Researcher: The target is the UPF0250 protein SAMN05660831_01950 from Pseudomonadota, or possibly one domain of it: MSEEETAFEFPCTFPLKVMGSHDEAFESEVLALVRDHVGEPGEEAIQRRASRNGRYLSLTVTFTATSKAQLDDLYRALNASDRVLMTL

The starting minibinder is: SNEEEFDPEELMELAKKRLSPEVLEEVEKELKKNGGISMKVIKLVLGALGPPSLPEKMKSMSDKELKELFIEMMKVVKESLED

Computed backbone of the complex, before any changes:
Amino acid sequence: MSEEETAFEFPCTFPLKVMGSHDEAFESEVLALVRDHVGEPGEEAIQRRASRNGRYLSLTVTFTATSKAQLDDLYRALNASDRVLMTL
Amino acid sequence: SNEEEFDPEELMELAKKRLSPEVLEEVEKELKKNGGISMKVIKLVLGALGPPSLPEKMKSMSDKELKELFIEMMKVVKESLED
């Protein structure tokens, strides 16, 4: 549990940021985990950016977070993934 | 062009804000020892900010791949501060 400098109030709009190798398996796995924990994100809720050389893919998936436990569970699942190189 | 607005020193300062006190102390010690950002510092930051599985994955990554990962990771951090 991270140190809190300002209170989070739920529900809130949460921009999950995840980075991994630039391949479809990474993106598919992340989106499946998001779907399983918070529901299917619409295409408008997903922003993608490849690194300069195309090696890495950054995904920003925006969703409504309903509790700290929900976020903790999602981050735990992402951090356990062999395909995820970074979460924020 | 190579005019992307990233400065390794600036990116390192952003990284420091997200490190635990224990890791920050180690990073600062290494920065002093090397007079700058070394591969050891980059690996410390990546290991601290990434998921628990990242250190093992880093063993199969070249220094070039790790430098690029650090830069891209910190660009995402910077973007999160800009809304």
């Amino acid at each position: 549990m991270s140190e809190e400098e300002t209170a989070f109030e739920f529900p809130c709009t949460f921009p999950l940021k995840v980075m991994g190798s630039h391949d479809e398996a990474f993106e598919s796995e992340v989106l499946a985990l998001v779907r399983d924990h918070v529901g299917e994100p619409g295409e408008e809720a997903i922003q993608r950016r490849a690194s300069r050389n195309g090696r890495y893919l950054s995904l920003t998936v925006t969703f409504t977070a309903t509790s700290k436990a929900q976020l903790d569970d999602l981050y735990r699942a992402l951090n356990a993934s062999d395909r995820v190189l970074m979460t924020l | 062009s190579n005019e992307e607005e990233f400065d390794p020193e600036e990116l390192m300062e952003l990284a420091k804000k997200r490190l635990s006190p224990e890791v920050l102390e180690e990073v600062e010690k290494e920065l002093k020892k090397n007079g700058g950002i070394s591969m050891k510092v980059i690996k410390l930051v990546l290991g601290a900010l990434g998921p628990p599985s990242l250190p093992e994955k880093m063993k199969s990554m070249s220094d070039k791949e790790l430098k690029e990962l650090f830069i891209e990771m910190m660009k995402v951090v910077k973007e999160s501060l800009e809304d």

Where do they meet?

Modeller: Binder helix 5 lies across the target's strands, touching K17, M19, R49, Y56, L85, M86 and L88, and reaches the target loop from S51 to R55. Binder P51, L54 and K57 meet the target between N79 and L85. None of these binders has been made or tested, so all structures and binding effects are predictions. Each variant is compared with the reference, the best design so far.

Researcher: Binder K64, in helix 5, has no steady target contact. Does binding go down after K64D?

Modeller: No, predicted binding goes up greatly, and this becomes the reference. D64 only grazes target R55, but binder E68 gains hydrogen bonds to the backbone of target N53, G54 and R55, while binder E65 loses its salt bridge to R55. Reversing the charge probably helps the helix settle against this basic loop.

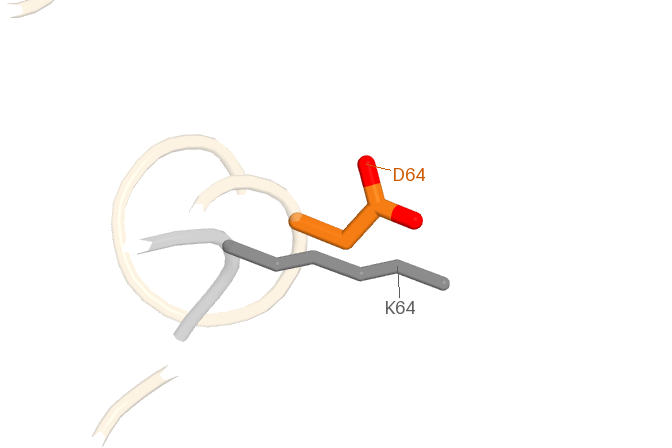
The K64D swap, with the old side chain gray and the new one orange; target residues, blue in close-ups, are too distant to appear here. In every panel, a dashed line is a polar contact in that particular model; the text counts only contacts that most of the models share.

Researcher: Binder E72 touches target M19, S51 and S58 and, like binder E79, pairs with target R49. The binder's terminal D83 meets target P15 and K17. Is the target bound less tightly after E72Y, E79D and D83Y?

Modeller: Yes, far less tightly in the prediction. No reliable pose emerges, so there are no new contacts to interpret. Disturbing several salt bridges at once may be responsible.

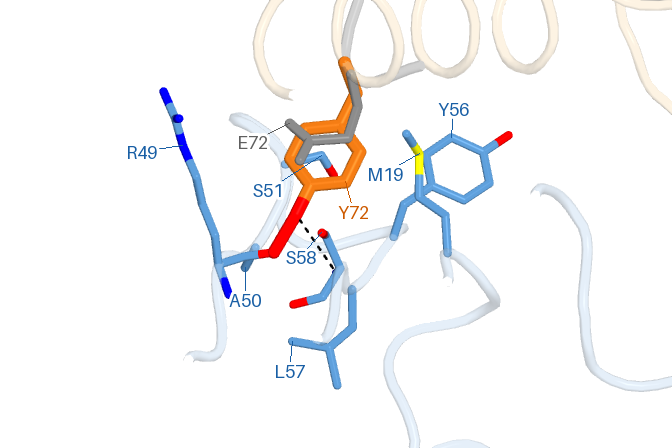
E72Y with target M19, R49, S51, Y56 and S58.

Researcher: Binder E4, in a loop, pairs with target R52; R18, in helix 1, touches target L88; and S80, in helix 5, touches target K17 and L88. Does the variant with E4I, R18I and S80A lose or gain affinity?

Modeller: Neither, as modelled, so the reference stays. A80 keeps the serine's contacts, the isoleucines make no steady ones, and binder V76 leaves target L88. The lost contacts appear dispensable.

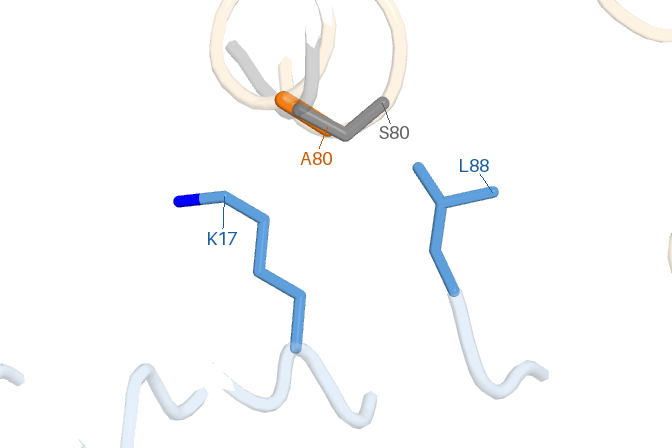
S80A with target K17 and L88.

Researcher: Binder S53, in helix 4, has no steady partner, while E72 has its salt bridge to target R49 and hydrogen bond to target S58. What happens to affinity with S53K and E72L?

Modeller: Predicted affinity rises, and both swaps enter the reference. K53 bonds to the backbone of target A80 and pairs with target D82. L72 nestles among target M19, R49, S51, Y56 and S58. That patch may prefer a nonpolar side chain to a charge, though this variant cannot separate the swaps.

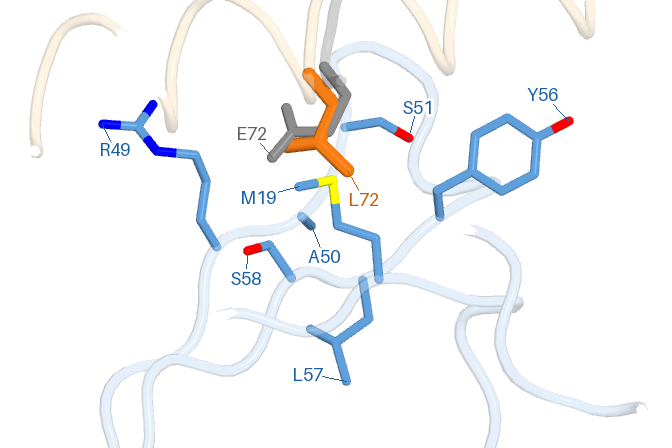
E72L with target M19, R49, S51, Y56 and S58.

Researcher: Binder V77, in helix 5, rests against target L88. Does binding go down after V77K?

Modeller: Yes, predicted binding goes down. K77 hardly reaches L88, and added nonpolar contacts from binder L54, L69 and M73 do not compensate. A charge probably suits this hydrophobic spot poorly.

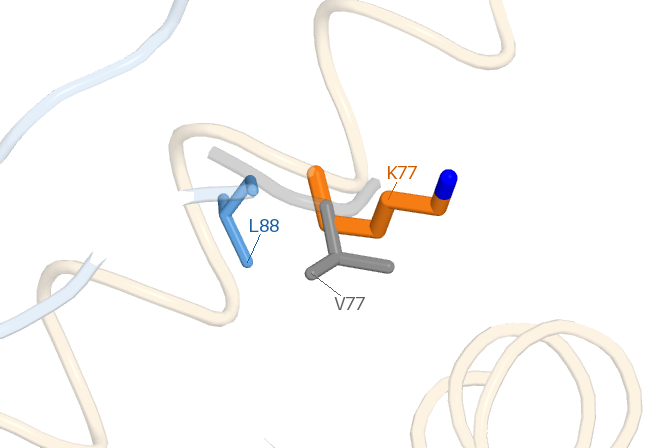
V77K with target L88.

Researcher: Binder R18 grazes target L88, K53 holds target A80 and D82, and M73, in helix 5, lies on target M19 and M86. Is the target bound less tightly after R18H, K53S and M73F?

Modeller: No, about equally tightly by prediction, and none is kept. F73 covers the same methionines, H18 has no steady partner, and S53 brushes target N79. The lysine's bonds may matter little, or new packing on target L85 and M86 may offset their loss.

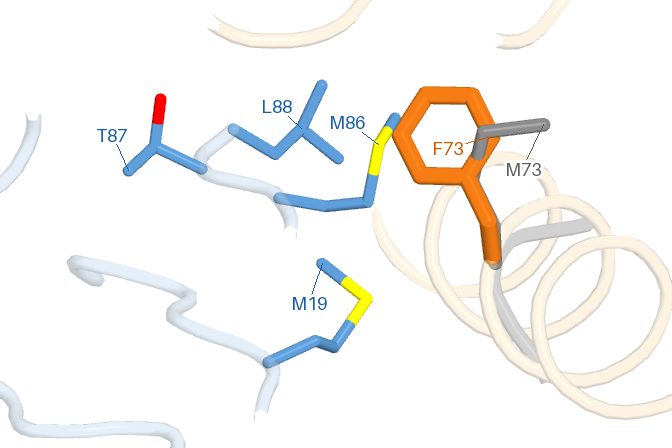
M73F with target M19, M86, T87 and L88.

Researcher: Binder K57, in helix 4, bonds to the backbone of target D82 and V84. Binder L69, in helix 5, touches target Y56 and L85. Does combining K57A and L69W lose or gain affinity?

Modeller: It loses predicted affinity. W69 extends its contacts to target M19, G20 and M86, but A57 cannot make the lysine's hydrogen bonds, and binder K53 loses its salt bridge. Either the missing polar contacts or the added bulk could be the cost.

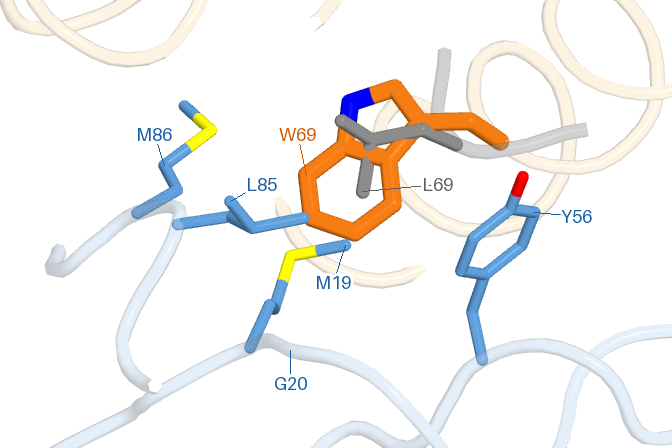
L69W with target M19, G20, Y56, L85 and M86.

Researcher: Binder R18 grazes target L88; L49, in helix 3, grazes target M86 and T87; and L72 fills the patch around target M19. What happens with R18Y, L49E and L72A?

Modeller: Computed affinity falls sharply. Y18 rests on target L88, E49 has no steady contact, and A72 retains only target S51. Alanine is probably too small for the patch, although the other swaps may contribute.

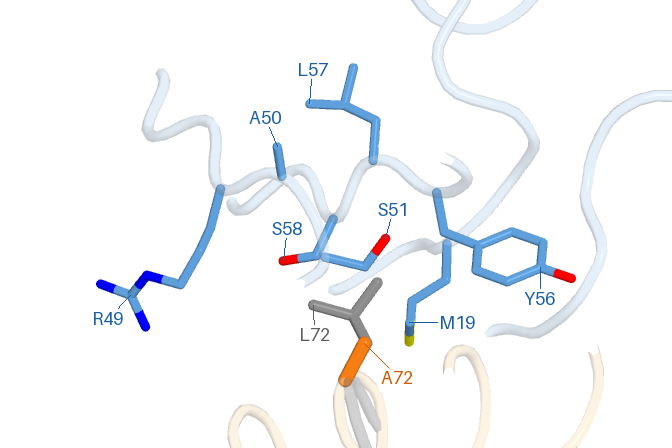
L72A with target M19, R49, S51, Y56 and S58.

Researcher: Binder E3, in the opening loop, brushes target R52, and L11, in helix 1, has no steady target contact. Does binding go down after E3P and L11V?

Modeller: No, predicted binding stays level, and the reference stands. Neither new residue engages the target, which likely explains it. Binder D83 gains a salt bridge to target K17 without evident benefit.

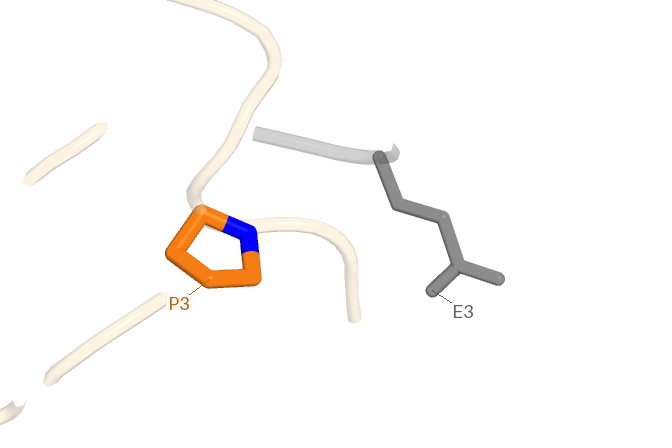
E3P, with the old binder laid onto the new pose and no target residue in range.

Researcher: Binder R18 is at the edge of target L88, L72 occupies its patch, and M73 covers target M19 and M86. Is the target bound less tightly after R18D, L72D and M73I?

Modeller: Yes, much less tightly as modelled, with no trustworthy pose. A short, charged aspartate plausibly cannot replace leucine's packing, but the other swaps could share the blame.

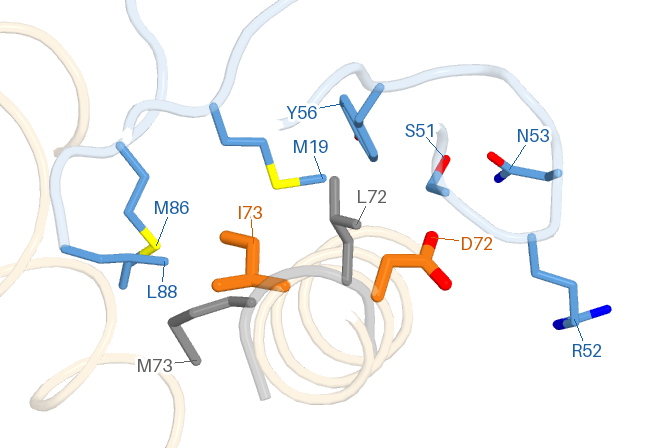
L72D and M73I with target M19, S51, Y56, M86 and L88.

Researcher: Binder D83 has no steady target contact in this reference. Does D83Q lose or gain affinity?

Modeller: Neither gain nor loss is predicted, so aspartate stays. Q83 also finds no lasting partner, suggesting that this terminal side chain contributes little.

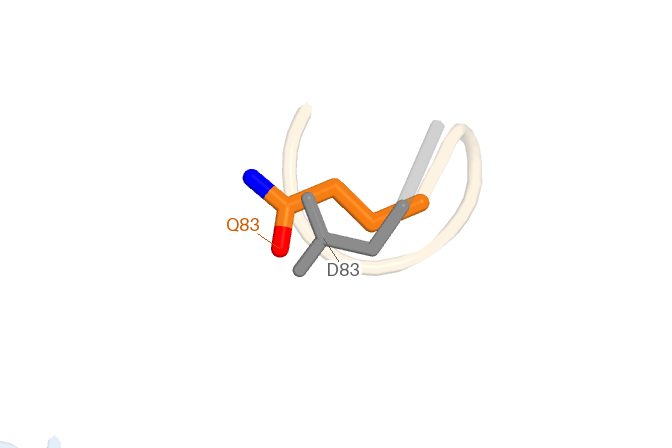
D83Q, with no target residue near enough to draw.

Researcher: Binder E4 now lacks a steady partner; L54, in helix 4, grazes target L85 and M86; and V76, in helix 5, touches target K17, M19 and L88. What happens with E4I, L54A and V76T?

Modeller: Predicted affinity falls. I4 stays unengaged, and A54 brushes target L85. T76 keeps target K17 and hydrogen-bonds to S58, but leaves M19 and L88. Binder E65 also loses its backbone bond to target Y56. Reduced nonpolar packing is a plausible cause.

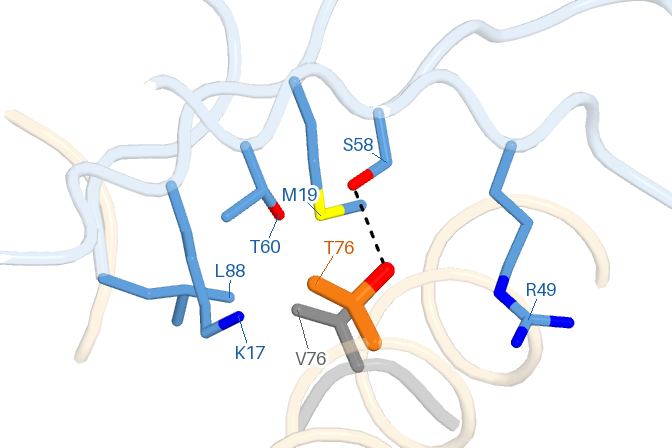
V76T with target K17, M19, S58 and L88.

Researcher: Binder L54 skims target L85 and M86, L72 sits in its patch, and S80 touches target K17. Does binding go down after L54V, L72E and S80A?

Modeller: Yes, predicted binding drops steeply. V54 rests on target L85, A80 keeps target K17, and E72 restores its bonds to target R49 and S58 but lacks leucine's contact with Y56. Binder K53 loses its salt bridge too. This fits a preference for leucine at 72, without isolating it.

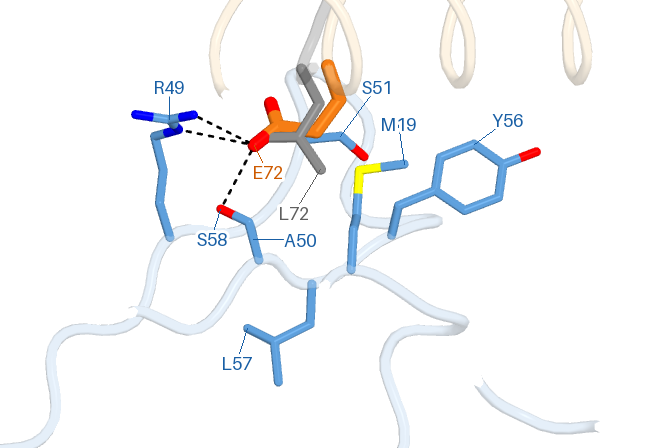
L72E with target M19, R49, S51, Y56 and S58.

Researcher: Binder E68, in helix 5, hydrogen-bonds along the target loop from S51 to R55 and forms a salt bridge with R55. Binder L69 touches target Y56 and L85. Is the target bound less tightly after E68K and L69Y?

Modeller: Yes, far less tightly by prediction, and the pose is uncertain. Lysine cannot accept glutamate's hydrogen bonds and would probably repel target R55. The larger tyrosine may also fit poorly.

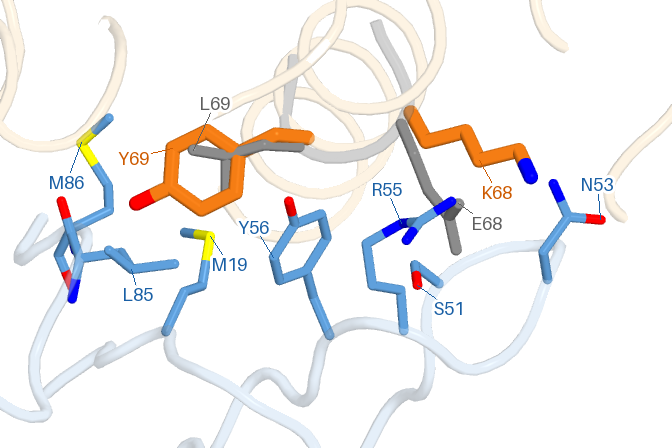
E68K and L69Y laid onto the earlier design's pose, with target S51, N53, R55, Y56 and L85.

Researcher: Binder V76 lies against target K17, M19 and L88. Does V76T alone lose or gain affinity?

Modeller: It loses predicted affinity. T76 keeps target K17 and L88 and hydrogen-bonds to S58, but gives up M19. Threonine is about valine's size, so the likely problem is polarity: the new bond may not repay the cost of taking a hydroxyl out of water.

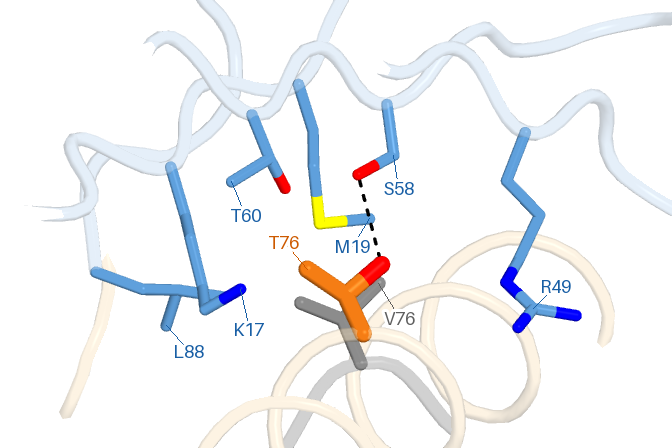
V76T with target K17, M19, S58 and L88.

Researcher: Binder L46, in helix 3, grazes target M86; P51, in a loop, touches target N79, L85 and M86; and K53 holds target A80 and D82. What happens with L46I, P51T and K53S?

Modeller: Predicted affinity rises, making this the reference. I46 and S53 have no steady contacts. T51 keeps proline's partners, hydrogen-bonds to the backbone of target V84, and pairs backbone to backbone with target L85. Binder K57 trades its bond to target V84 for a salt bridge with D82. Threonine offers a hydroxyl and a backbone NH that proline lacks, a plausible explanation, though the swaps come together.

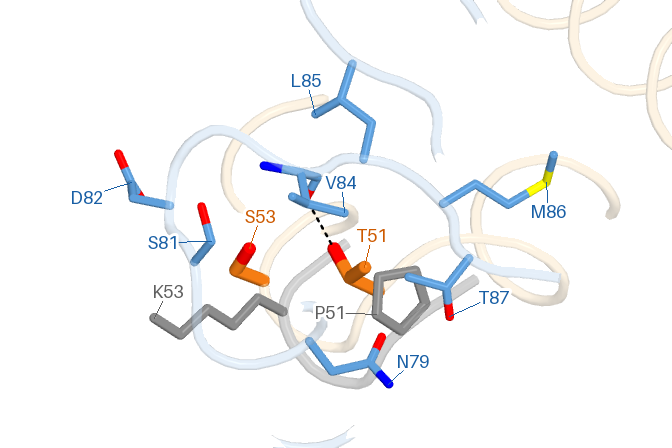
P51T and K53S with target N79, D82, V84, L85 and M86.

Researcher: Binder S53 has no steady partner, V76 now touches target K17, M19 and M86, and D83 meets target P15 and K17. Does binding go down after S53K, V76T and D83Q?

Modeller: Yes, modelled binding goes down. K53 regains target A80 and D82, Q83 is unengaged, and binder K57 and E79 each lose a salt bridge. T76 again gains target S58 and loses M19, probably repeating its earlier cost.

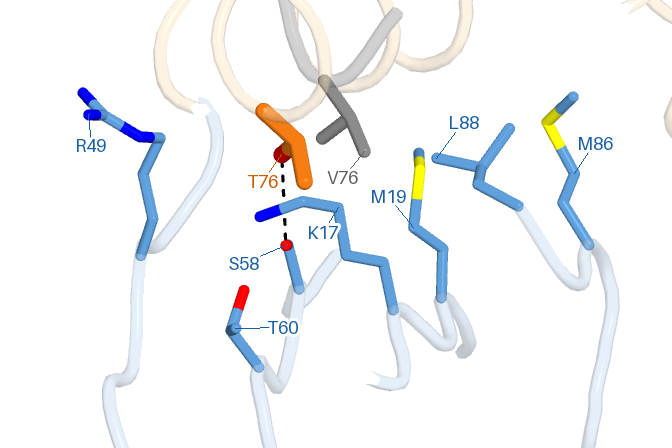
V76T with target K17, M19, S58, M86 and L88.

Researcher: Neither binder E4 nor N34, in helix 2, steadily touches the target. Is it bound less tightly after E4I and N34S?

Modeller: No, about equally tightly in the prediction, and neither swap is kept. Both new residues also stay off the interface, which probably explains the result.

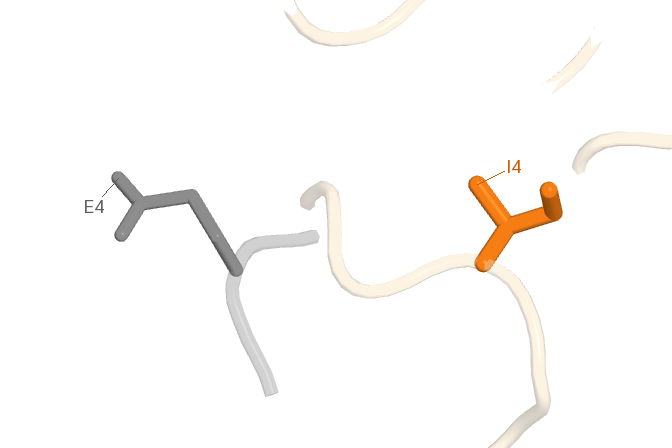
E4I, with the old binder laid onto the new pose and no target residue in range.

Researcher: Which design comes out best overall?

Modeller: The one carrying L46I, P51T, K64D and E72L, with position 53 back to serine. It is predicted to bind far better than the start, with a confidently modelled interface: SNEEEFDPEELMELAKKRLSPEVLEEVEKELKKNGGISMKVIKLVIGALGTPSLPEKMKSMSDDELKELFILMMKVVKESLED

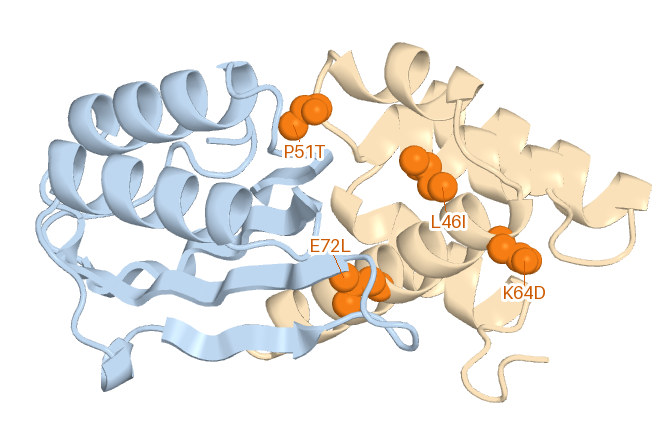
The final complex, with the target pale blue, the binder pale orange and side chains that differ from the start as orange spheres.

Researcher: What does this target want from a binder?

Modeller: The predictions favor a nonpolar face on helix 5, with binder L69, L72, M73 and V76 covering the surface around target M19, Y56, L85 and M86. Polar contacts flank it. On one side, binder E68 grips the target loop around R55, with aspartate much preferred to lysine at binder position 64. On the other, binder T51 bonds to the backbone of target V84 and L85, and binder K57 pairs with target D82. Binder E79 adds salt bridges to target K17 and R49, while binder positions 3, 4, 11, 34 and 83 seem tolerant of some change.

The predictions argue against threonine at binder position 76 and lysine at 77, each unfavorable alone. From combined swaps, and so less certainly, they also discourage small, acidic or aromatic residues at 72, a positive charge at 68, aromatic bulk at 69 and removing the lysine at 57.